A glutamate near the end of a helix lay at the centre of the site, where the starting nanobody (VHH) met both its side chain and its backbone. It belonged to an HTH arsR-type domain-containing protein from Betaproteobacteria. All structures and binding effects described here were computed, and none was measured.

Target sequence: MNNSDEVFEALAACFRVLSEPTRLKIMHAVCEKEMSVSQIVEELGATQTNISRHLGLMHRGGVLLRRKQGSQVYYRLADAAMADICRSVCSRIAGQLDARQPLRGALMKLMPRKRAAARPAPSRAAR

Starting binder, numbered sequentially rather than by an antibody scheme: QVQLQESGGGLVQAGGSLRLSCAASGNTYGVNSMGWYRQAPGKEREFVAAITYFGVIKYADSVKGRFTISRDNAKNTVYLQMNSLKPEDTAVYYCASPYREYWGQGTQVTVSS

Computed backbone of the complex, before any changes:
């Protein structure tokens, strides 16, 4: 048996879990802080059923840890390696947003633009 | 870990407008919901508006239609555009980060009649 092959198979499975836009958004949301299922649902503006399905996949895939406290279920990044991956993902997202802003500005100068309303969903107040 | 800095407060006549800004700095990866609270003299601090990283917005009923919250995720900055200001909007406005961990120092908004 080749231990190196098993490690690469496990790593590939981890990246398959991350290869999905909703799961990347969840990763972004919990990057620096543990969050409950309801907090993640509110943050993303998605359904609880959809979010719970993705959280289950991420937990089984070793990306997230789950913790139950009272009636709430919380998720956080599984370890320091996942946190480093998350920060790299967040850095790439920020870089892509910066790159899009110059292009978006140029396009707006060429044609009138009406900004589509942000999609409303139940929001939560910061305390 | 995260520092919040408000700006844009000041004195304005009733019916006027102000734009508040809140810039987040420090370890800002995964900064989620950001929002505004206000506290008028002799009153409790009250919720004004909040916006998540993904654009989910909530307003207090007292400001709906007059205030607009927005954010620029590239700059980790949230804005509160306050139009049709009333003397009742006079307060110290505080920026808050998600889940009650960080608060800014506050910026004074004074609306004269």
């Amino acid at each position: 048996m080749n231990n190196s092959d098993e490690v690469f198979e496990a790593l590939a499975a981890c990246f398959r879990v991350l290869s999905e836009p909703t799961r990347l958004k969840i990763m972004h949301a919990v990057c620096e802080k543990e969050m409950s299922v309801s907090q993640i649902v509110e943050e993303l503006g998605a359904t609880q059923t959809n979010i719970s399905r993705h959280l289950g996949l991420m937990h089984r895939g070793g990306v997230l840890l789950r913790r139950k406290q009272g009636s709430q279920v919380y998720y956080r990044l599984a370890d320091a390696a996942m946190a480093d991956i998350c920060r790299s993902v967040c850095s790439r997202i920020a870089g892509q947003l910066d790159a899009r802003q110059p292009l978006r500005g140029a396009l707006m100068k060429l044609m009138p633009r009406k900004r589509a309303a942000a999609r409303p969903a139940p929001s939560r107040a910061a305390r | 870990q995260v520092q919040l800095q408000e700006s844009g407060g000041g004195l304005v006549q009733a019916g006027g407008s102000l734009r508040l800004s809140c810039a987040a700095s420090g370890n800002t990866y995964g900064v989620n919901s950001m929002g505004w609270y206000r506290q008028a003299p002799g009153k409790e601090r009250e919720f004004v508006a909040a916006i998540t990283y993904f654009g989910v917005i909530k307003y207090a009923d007292s400001v709906k239609g007059r205030f607009t919250i927005s954010r620029d995720n590239a700059k980790n900055t949230v804005y509160l555009q306050m139009n049709s200001l009333k003397p009742e909007d006079t307060a110290v406005y505080y920026c808050a980060s998600p889940y009650r961990e960080y608060w800014g120092q506050g910026t004074q908004v004074t609306v004269s009649s």

That glutamate, target E43, was hydrogen-bonded to the backbones of binder S33 in CDR1 and Y53 in CDR2, while its own backbone bonded to binder T52. Nearby, binder F54 covered target K25, H28 and L44, and CDR3 lay against target K33. Each candidate was compared with its parent, the best design up to that point.

The first candidate carried E101P, replacing a CDR3 glutamate that rested against target K33. Introducing it greatly lowered the predicted affinity, and no reliable pose emerged. Proline removes the negative charge beside the lysine and constrains the backbone, and either effect may have unsettled the loop.

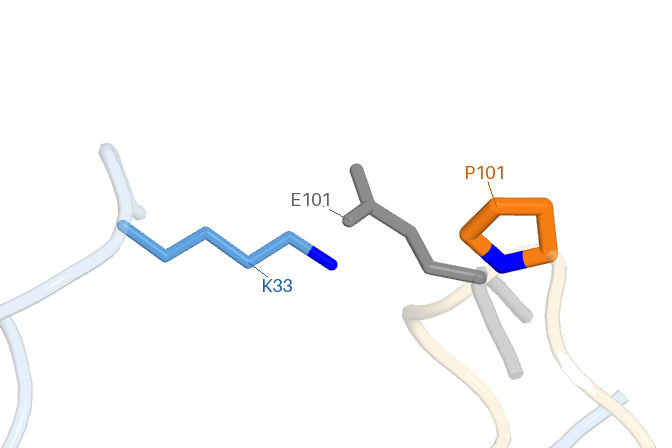
Binder substitution E101P beside target K33, with the old side chain in gray, the new one in orange and the target in blue. Dashes in these pictures mark polar contacts in a single prediction; some don't hold up in repeat predictions, and the text doesn't count them.

N32T altered a CDR1 asparagine that hydrogen-bonded to the backbone of target A29 and lay against A29 and E43. With it present, the binder's hold was predicted to loosen sharply. The complex could not be modelled with confidence. The shorter threonine may have been unable to reach that backbone, with nothing in this parent to compensate.

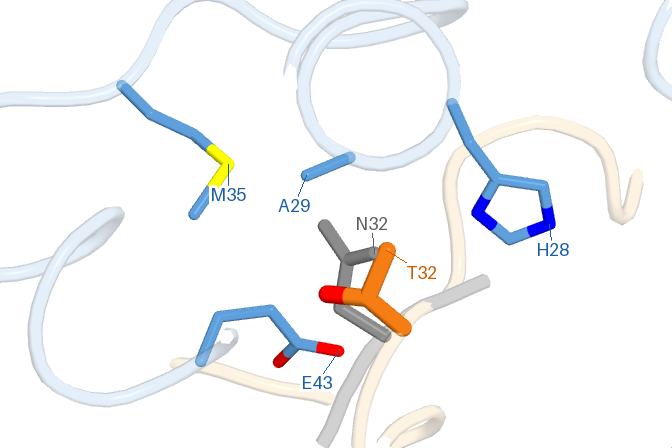
N32T beside target H28, A29, M35 and E43.

In Y53L+Y99R+R100L, the binder gave up a CDR2 ring lying on target H28, a CDR3 ring against target K33 and Q39, and an arginine close to the like-charged target R127. The combination appeared highly detrimental to predicted binding and gave no dependable pose. Any relief of charge repulsion was presumably outweighed by the other changes.

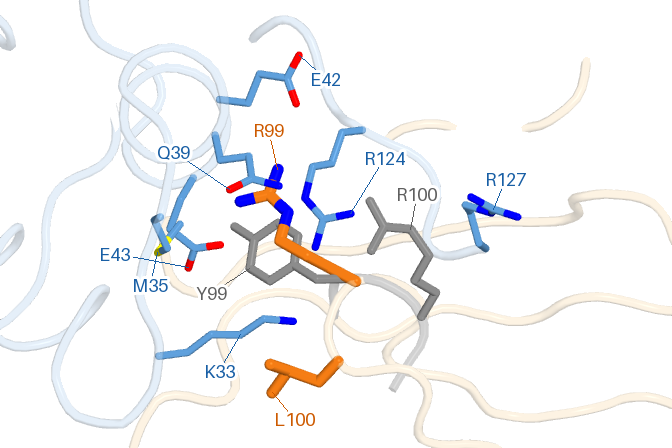
Y99R and R100L with target K33, Q39, E43 and R127.

Y29H+V56I+R100L changed that arginine again, together with binder Y29, which lay on target E32, R87, C90 and S91, and binder V56, which grazed target E42 through G45. Under these substitutions, computed binding was far worse. The binder's placement was uncertain, and the loss could not be assigned to any one of them.

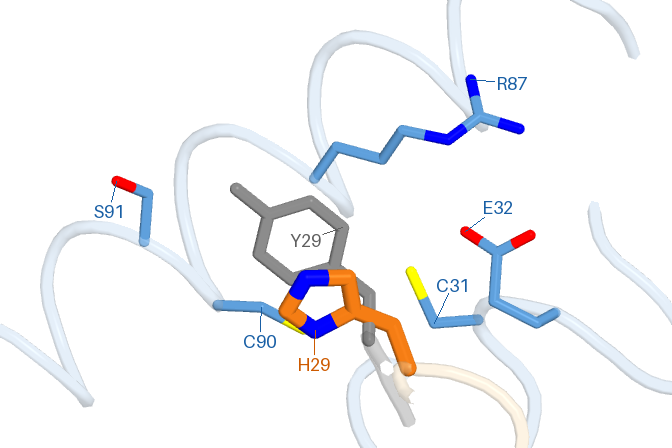
Y29H among target C31, E32, R87, C90 and S91.

T52Y+Y99F+E101W involved the binder threonine bonded to the backbone of target E43 and the CDR3 residues flanking target K33. Introducing the set cut the predicted affinity severely, leaving no trustworthy pose. Bulky rings in place of threonine and glutamate may have crowded the interface, although Y99F also removed a hydroxyl capable of hydrogen bonding.

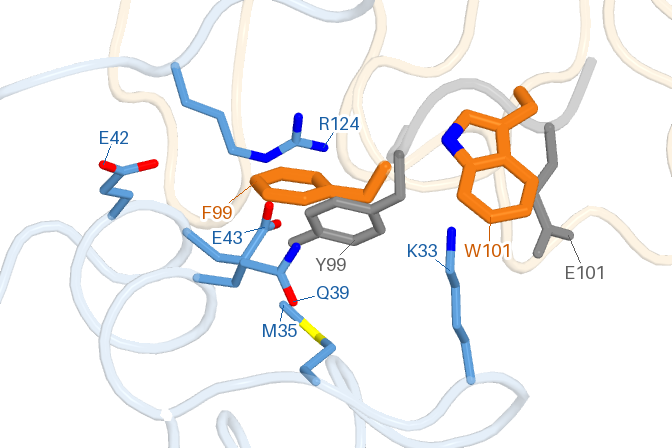
Y99F and E101W near target K33, M35, Q39 and E43.

Y29W enlarged the CDR1 ring that sat against target E32, R87, C90 and S91. With tryptophan there, the binder's hold was expected to loosen greatly. No convincing arrangement was found, but the fused rings were plausibly too large for this mostly polar patch.

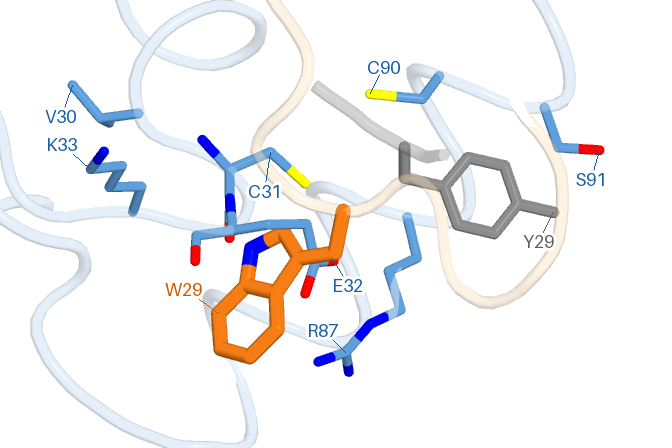
Y29W among target E32, R87, C90 and S91.

G30S added a side chain to a CDR1 glycine that only brushed target H28, A29, C31 and C90. It appeared detrimental to predicted binding, and the pose was unresolved. Glycine permits close approaches and unusual backbone angles, so even serine may have required an adjustment that this version of the loop made poorly.

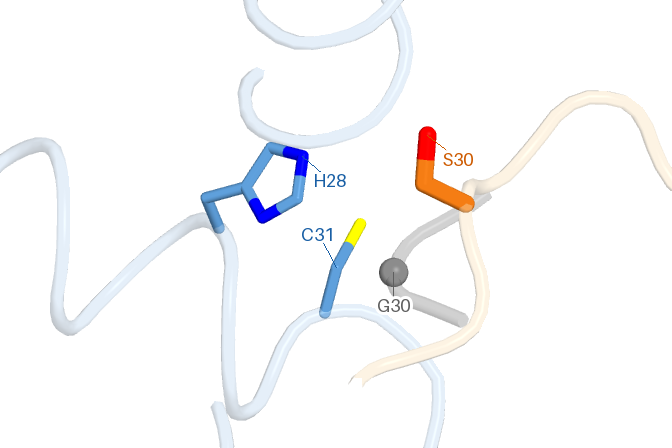
G30S next to target H28 and C31.

Y99H replaced the CDR3 tyrosine that leaned on target K33 and Q39 and bonded to K33 through its own backbone. Under this substitution, modelled binding was worse, with no secure placement. Histidine can offer the same backbone bond, so the loss probably reflected the greater reach and surface of tyrosine.

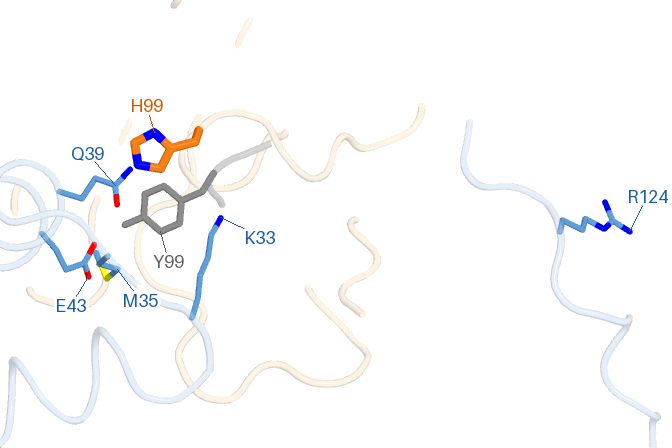
Y99H with target K33, M35, Q39 and E43.

Y53T+F54P+V56K rewrote CDR2, where Y53 touched target H28, F54 covered target K25, H28, E43 and L44, and V56 lay at the rim. Introducing these substitutions reduced the predicted affinity by a wide margin. No firm pose remained, perhaps because the loop had lost its aromatic surface while taking on a proline and a new charge.

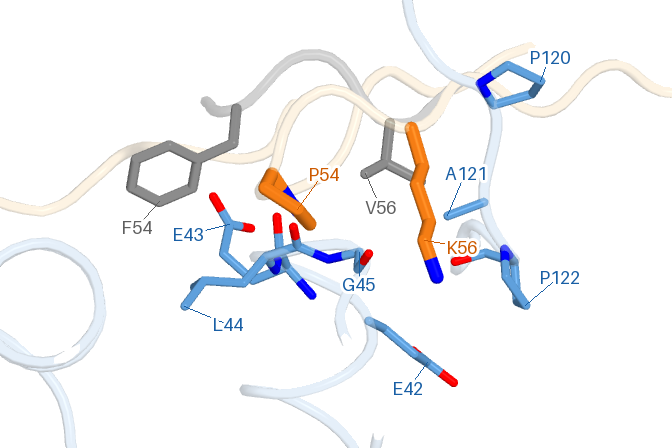
F54P and V56K near target E42, E43, L44 and G45.

S33L+Y53F+V56Y changed the binder residues whose backbones held target E43, along with the peripheral V56. When all were present, the computed hold was much looser and the geometry uncertain. Added bulk and lost hydroxyls may have suited the acidic surroundings poorly, though their effects could not be separated.

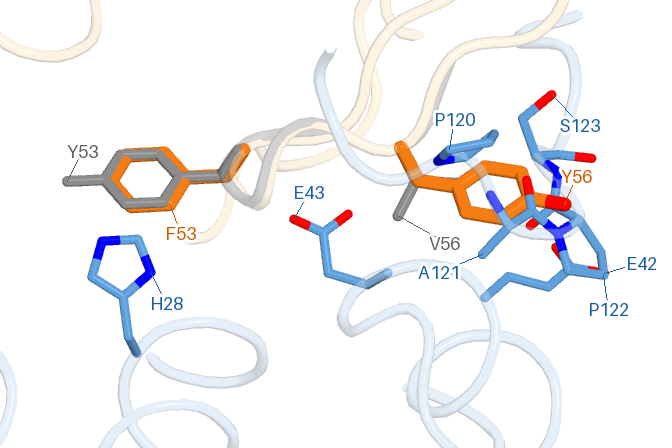
V56Y and Y53F near target H28, E42 and E43.

T52K+K58T+S97V replaced the threonine bonded to target E43, as well as binder K58 and S97, which had no persistent contact with the target. The set appeared strongly detrimental to predicted binding and yielded no reliable complex. Lysine might complement a glutamate, but it probably could not reproduce threonine's short bond to the backbone. The other substitutions could also have disturbed the loops.

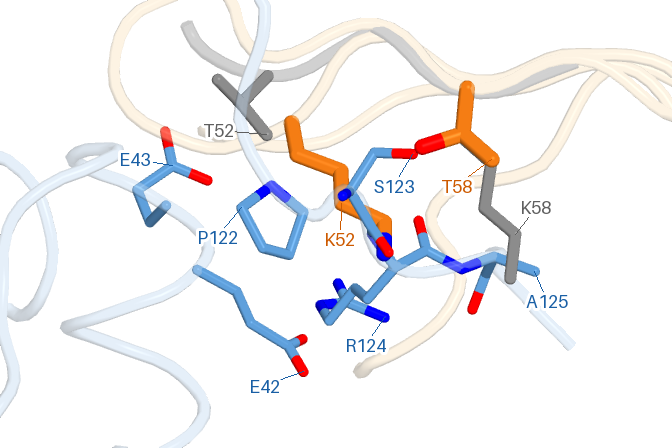
T52K and K58T with target E42, E43 and P122 through A125.

Y29H was next made alone, at the tyrosine that contacted target E32, R87, C90 and S91. Under it, predicted binding was better, and this candidate became the parent. The pose shifted, with the histidine resting on target E32 and R87. A small polar ring seemed to suit this charged patch, consistent with the result for tryptophan. The earlier loss with Y29H+V56I+R100L therefore depended on one or both of the accompanying substitutions.

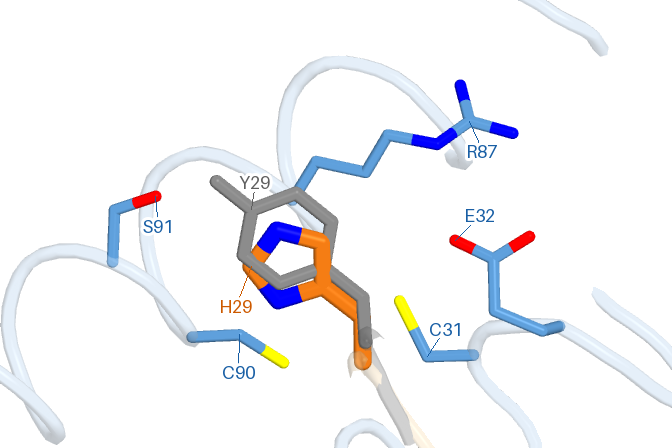
Y29H beside target C31, E32, R87, C90 and S91.

G30S was tried in this parent, where the glycine skimmed target H28, A29 and C31. Introducing it lowered the predicted affinity. The binder moved so that its serine met target E32 and its Y99 met target K33. However, binder H29 lost its packing against target R87, binder N32 lost its packing against target A29, and the backbone of binder S33 released target E43. The new contacts apparently did not repay the disruption along CDR1.

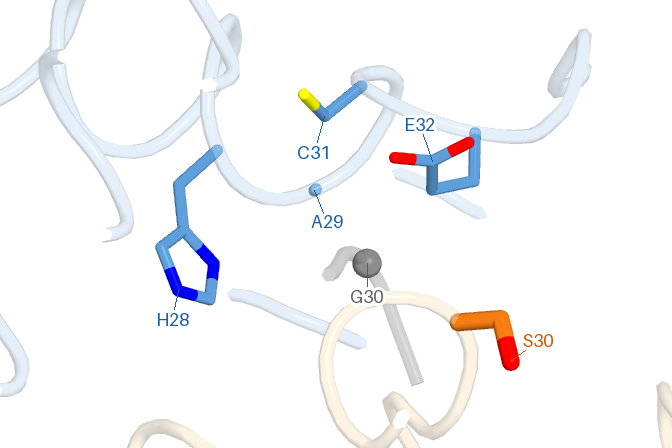
G30S with target H28, A29, C31 and E32.

G30S+Y53F+P98D combined that serine with removal of the hydroxyl from the ring on target H28 and replacement of a CDR3 proline that had no lasting target contact. Under this combination, computed binding was far worse. Without a credible pose, the contacts offered no explanation.

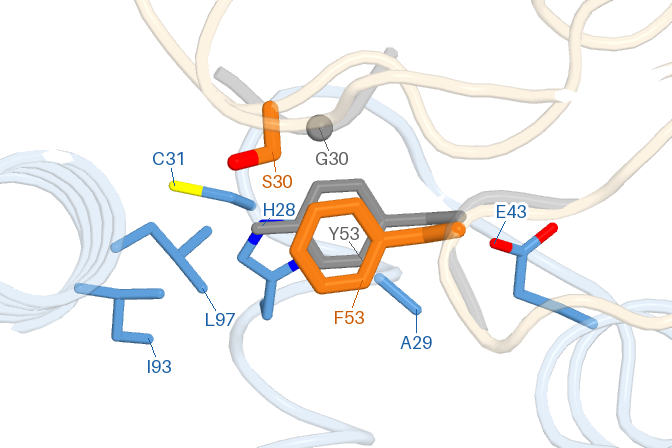
Y53F and G30S near target H28, A29, E43, I93 and L97.

S33R lengthened a CDR1 residue that had engaged target E43 through its backbone. Compared with the parent, it appeared beneficial to predicted binding and was carried forward with Y29H. The arginine kept the backbone bond and added a salt bridge to target E42, while a shift in pose brought binder framework residue A74 against target Q101. The gain probably came from a long, positive side chain reaching the neighbouring glutamate without sacrificing the existing bond.

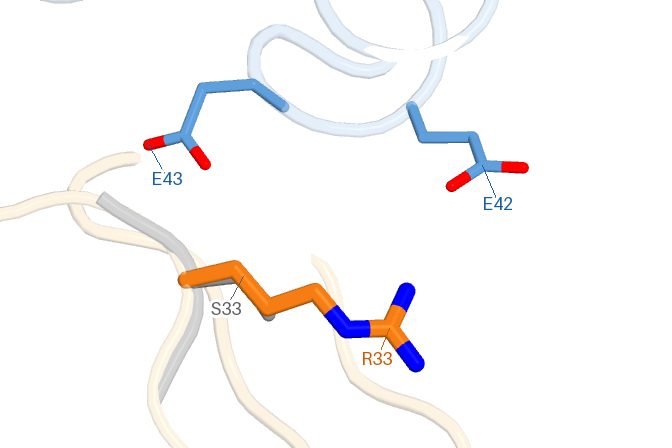
S33R beside target E42 and E43.

Y53L, now alone, replaced the CDR2 tyrosine whose ring lay on target H28 and whose backbone bonded to target E43. Under it, modelled binding was much worse, and the binder could not be placed reliably. Hydrophobicity was evidently not enough. A flat ring may have been needed both to fit against the histidine and to position the backbone.

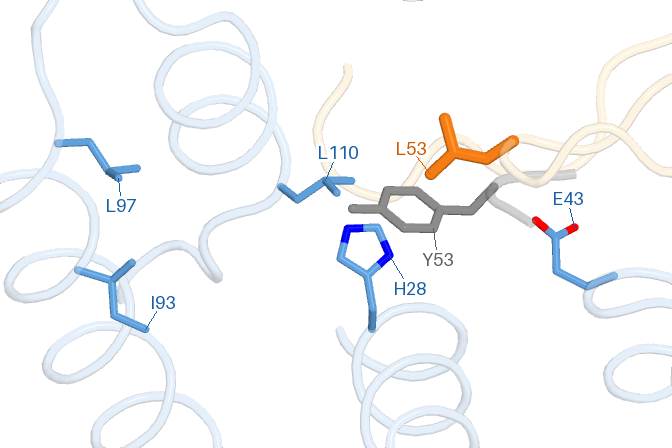
Y53L among target H28, E43, I93 and L97.

G30S+N32T+P98D altered the glycine that brushed target H28, A29, C31 and C90, the asparagine bonded to the backbone of target A29, and the CDR3 proline that stood clear of the target. Introducing them raised the predicted affinity, and all three joined the parent. In a shifted pose, binder S30 lay on target H28, binder T32 rested on target A29 and E43, and binder D98 formed a salt bridge with target K33. Binder H29 exchanged its hydrogen bond to target S91 for bonds to target E32 and, through its own backbone, H28. Binder T52 gained contact with target E42, while binder Y99 lost its hydrogen bond to that residue.

G30S and N32T had each been unfavourable alone, and P98D had been part of an unfavourable set. The new salt bridge, a joint rearrangement of CDR1 or the presence of binder R33 might have made the difference, but no candidate distinguished among these possibilities.

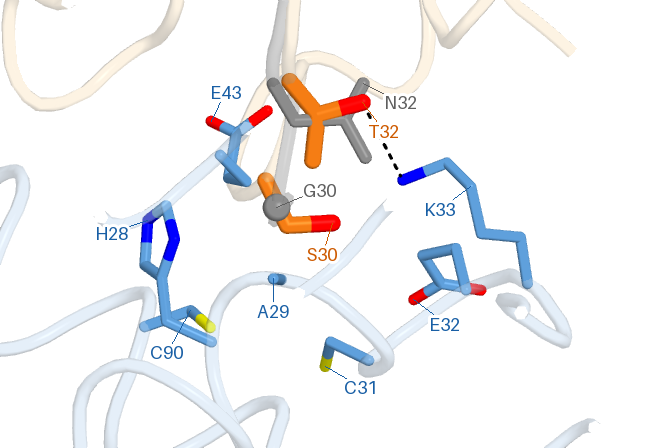
N32T and G30S with target H28, A29, E32, K33 and E43.

N27T shortened a CDR1 asparagine that touched target E32 and hydrogen-bonded to it. With threonine present, the binder's hold was predicted to loosen, so the parent was kept. The new residue made no stable contact, and the pose shifted. Binder Y99 gained contact with target E42, but binder H29 lost its bonds to target H28 and E32, and binder S30 left H28. The asparagine therefore seemed to tether the adjoining stretch of the loop.

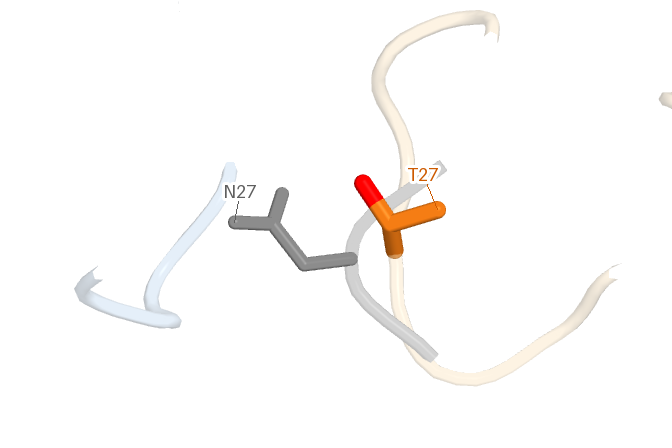
N27T in the binder, with no target residue near enough to be drawn.

The best design overall carried Y29H+G30S+N32T+S33R+P98D. It had a confidently modelled interface and was predicted to bind far better than the starting nanobody.

Final binder: QVQLQESGGGLVQAGGSLRLSCAASGNTHSVTRMGWYRQAPGKEREFVAAITYFGVIKYADSVKGRFTISRDNAKNTVYLQMNSLKPEDTAVYYCASDYREYWGQGTQVTVSS

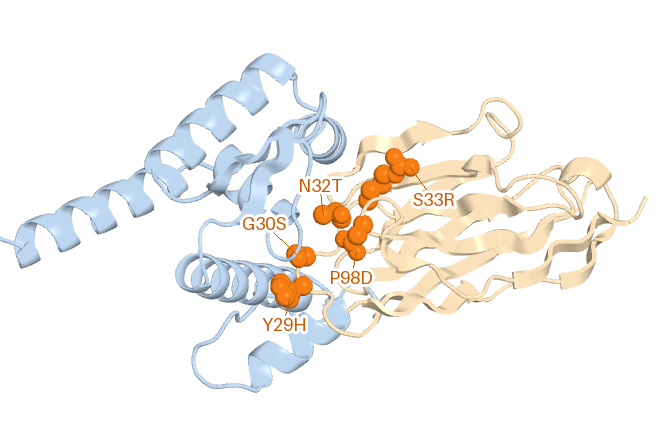
The whole final complex, with the target in pale blue, the binder in pale orange and the side chains that differ from the start as orange spheres.

The predictions favoured a binder that surrounded target E43 with hydrogen bonds, supplied by the backbones of binder residues 33 and 53 and by binder T52 and Y99. Around this centre, the best design matched charge with charge, pairing binder R33 with target E42 and binder D98 with target K33, although only the arginine was tested alone. Aromatic rings provided broad contact: binder Y53 on target H28, binder F54 on target K25, E43 and L44, and binder Y99 on target M35, Q39 and E43. Single substitutions supported keeping both tyrosines, whereas F54 was changed only within a set.

Near target E32, the predictions favoured modestly sized polar side chains, with asparagine at binder position 27 and histidine at 29. Binder S30 and T32 were accepted only together and alongside R33 and D98, so they could not be treated as independent improvements. The binder changes to avoid, on this computed evidence, were a larger ring at 29, threonine at 27, leucine at 53, histidine at 99 and proline at 101.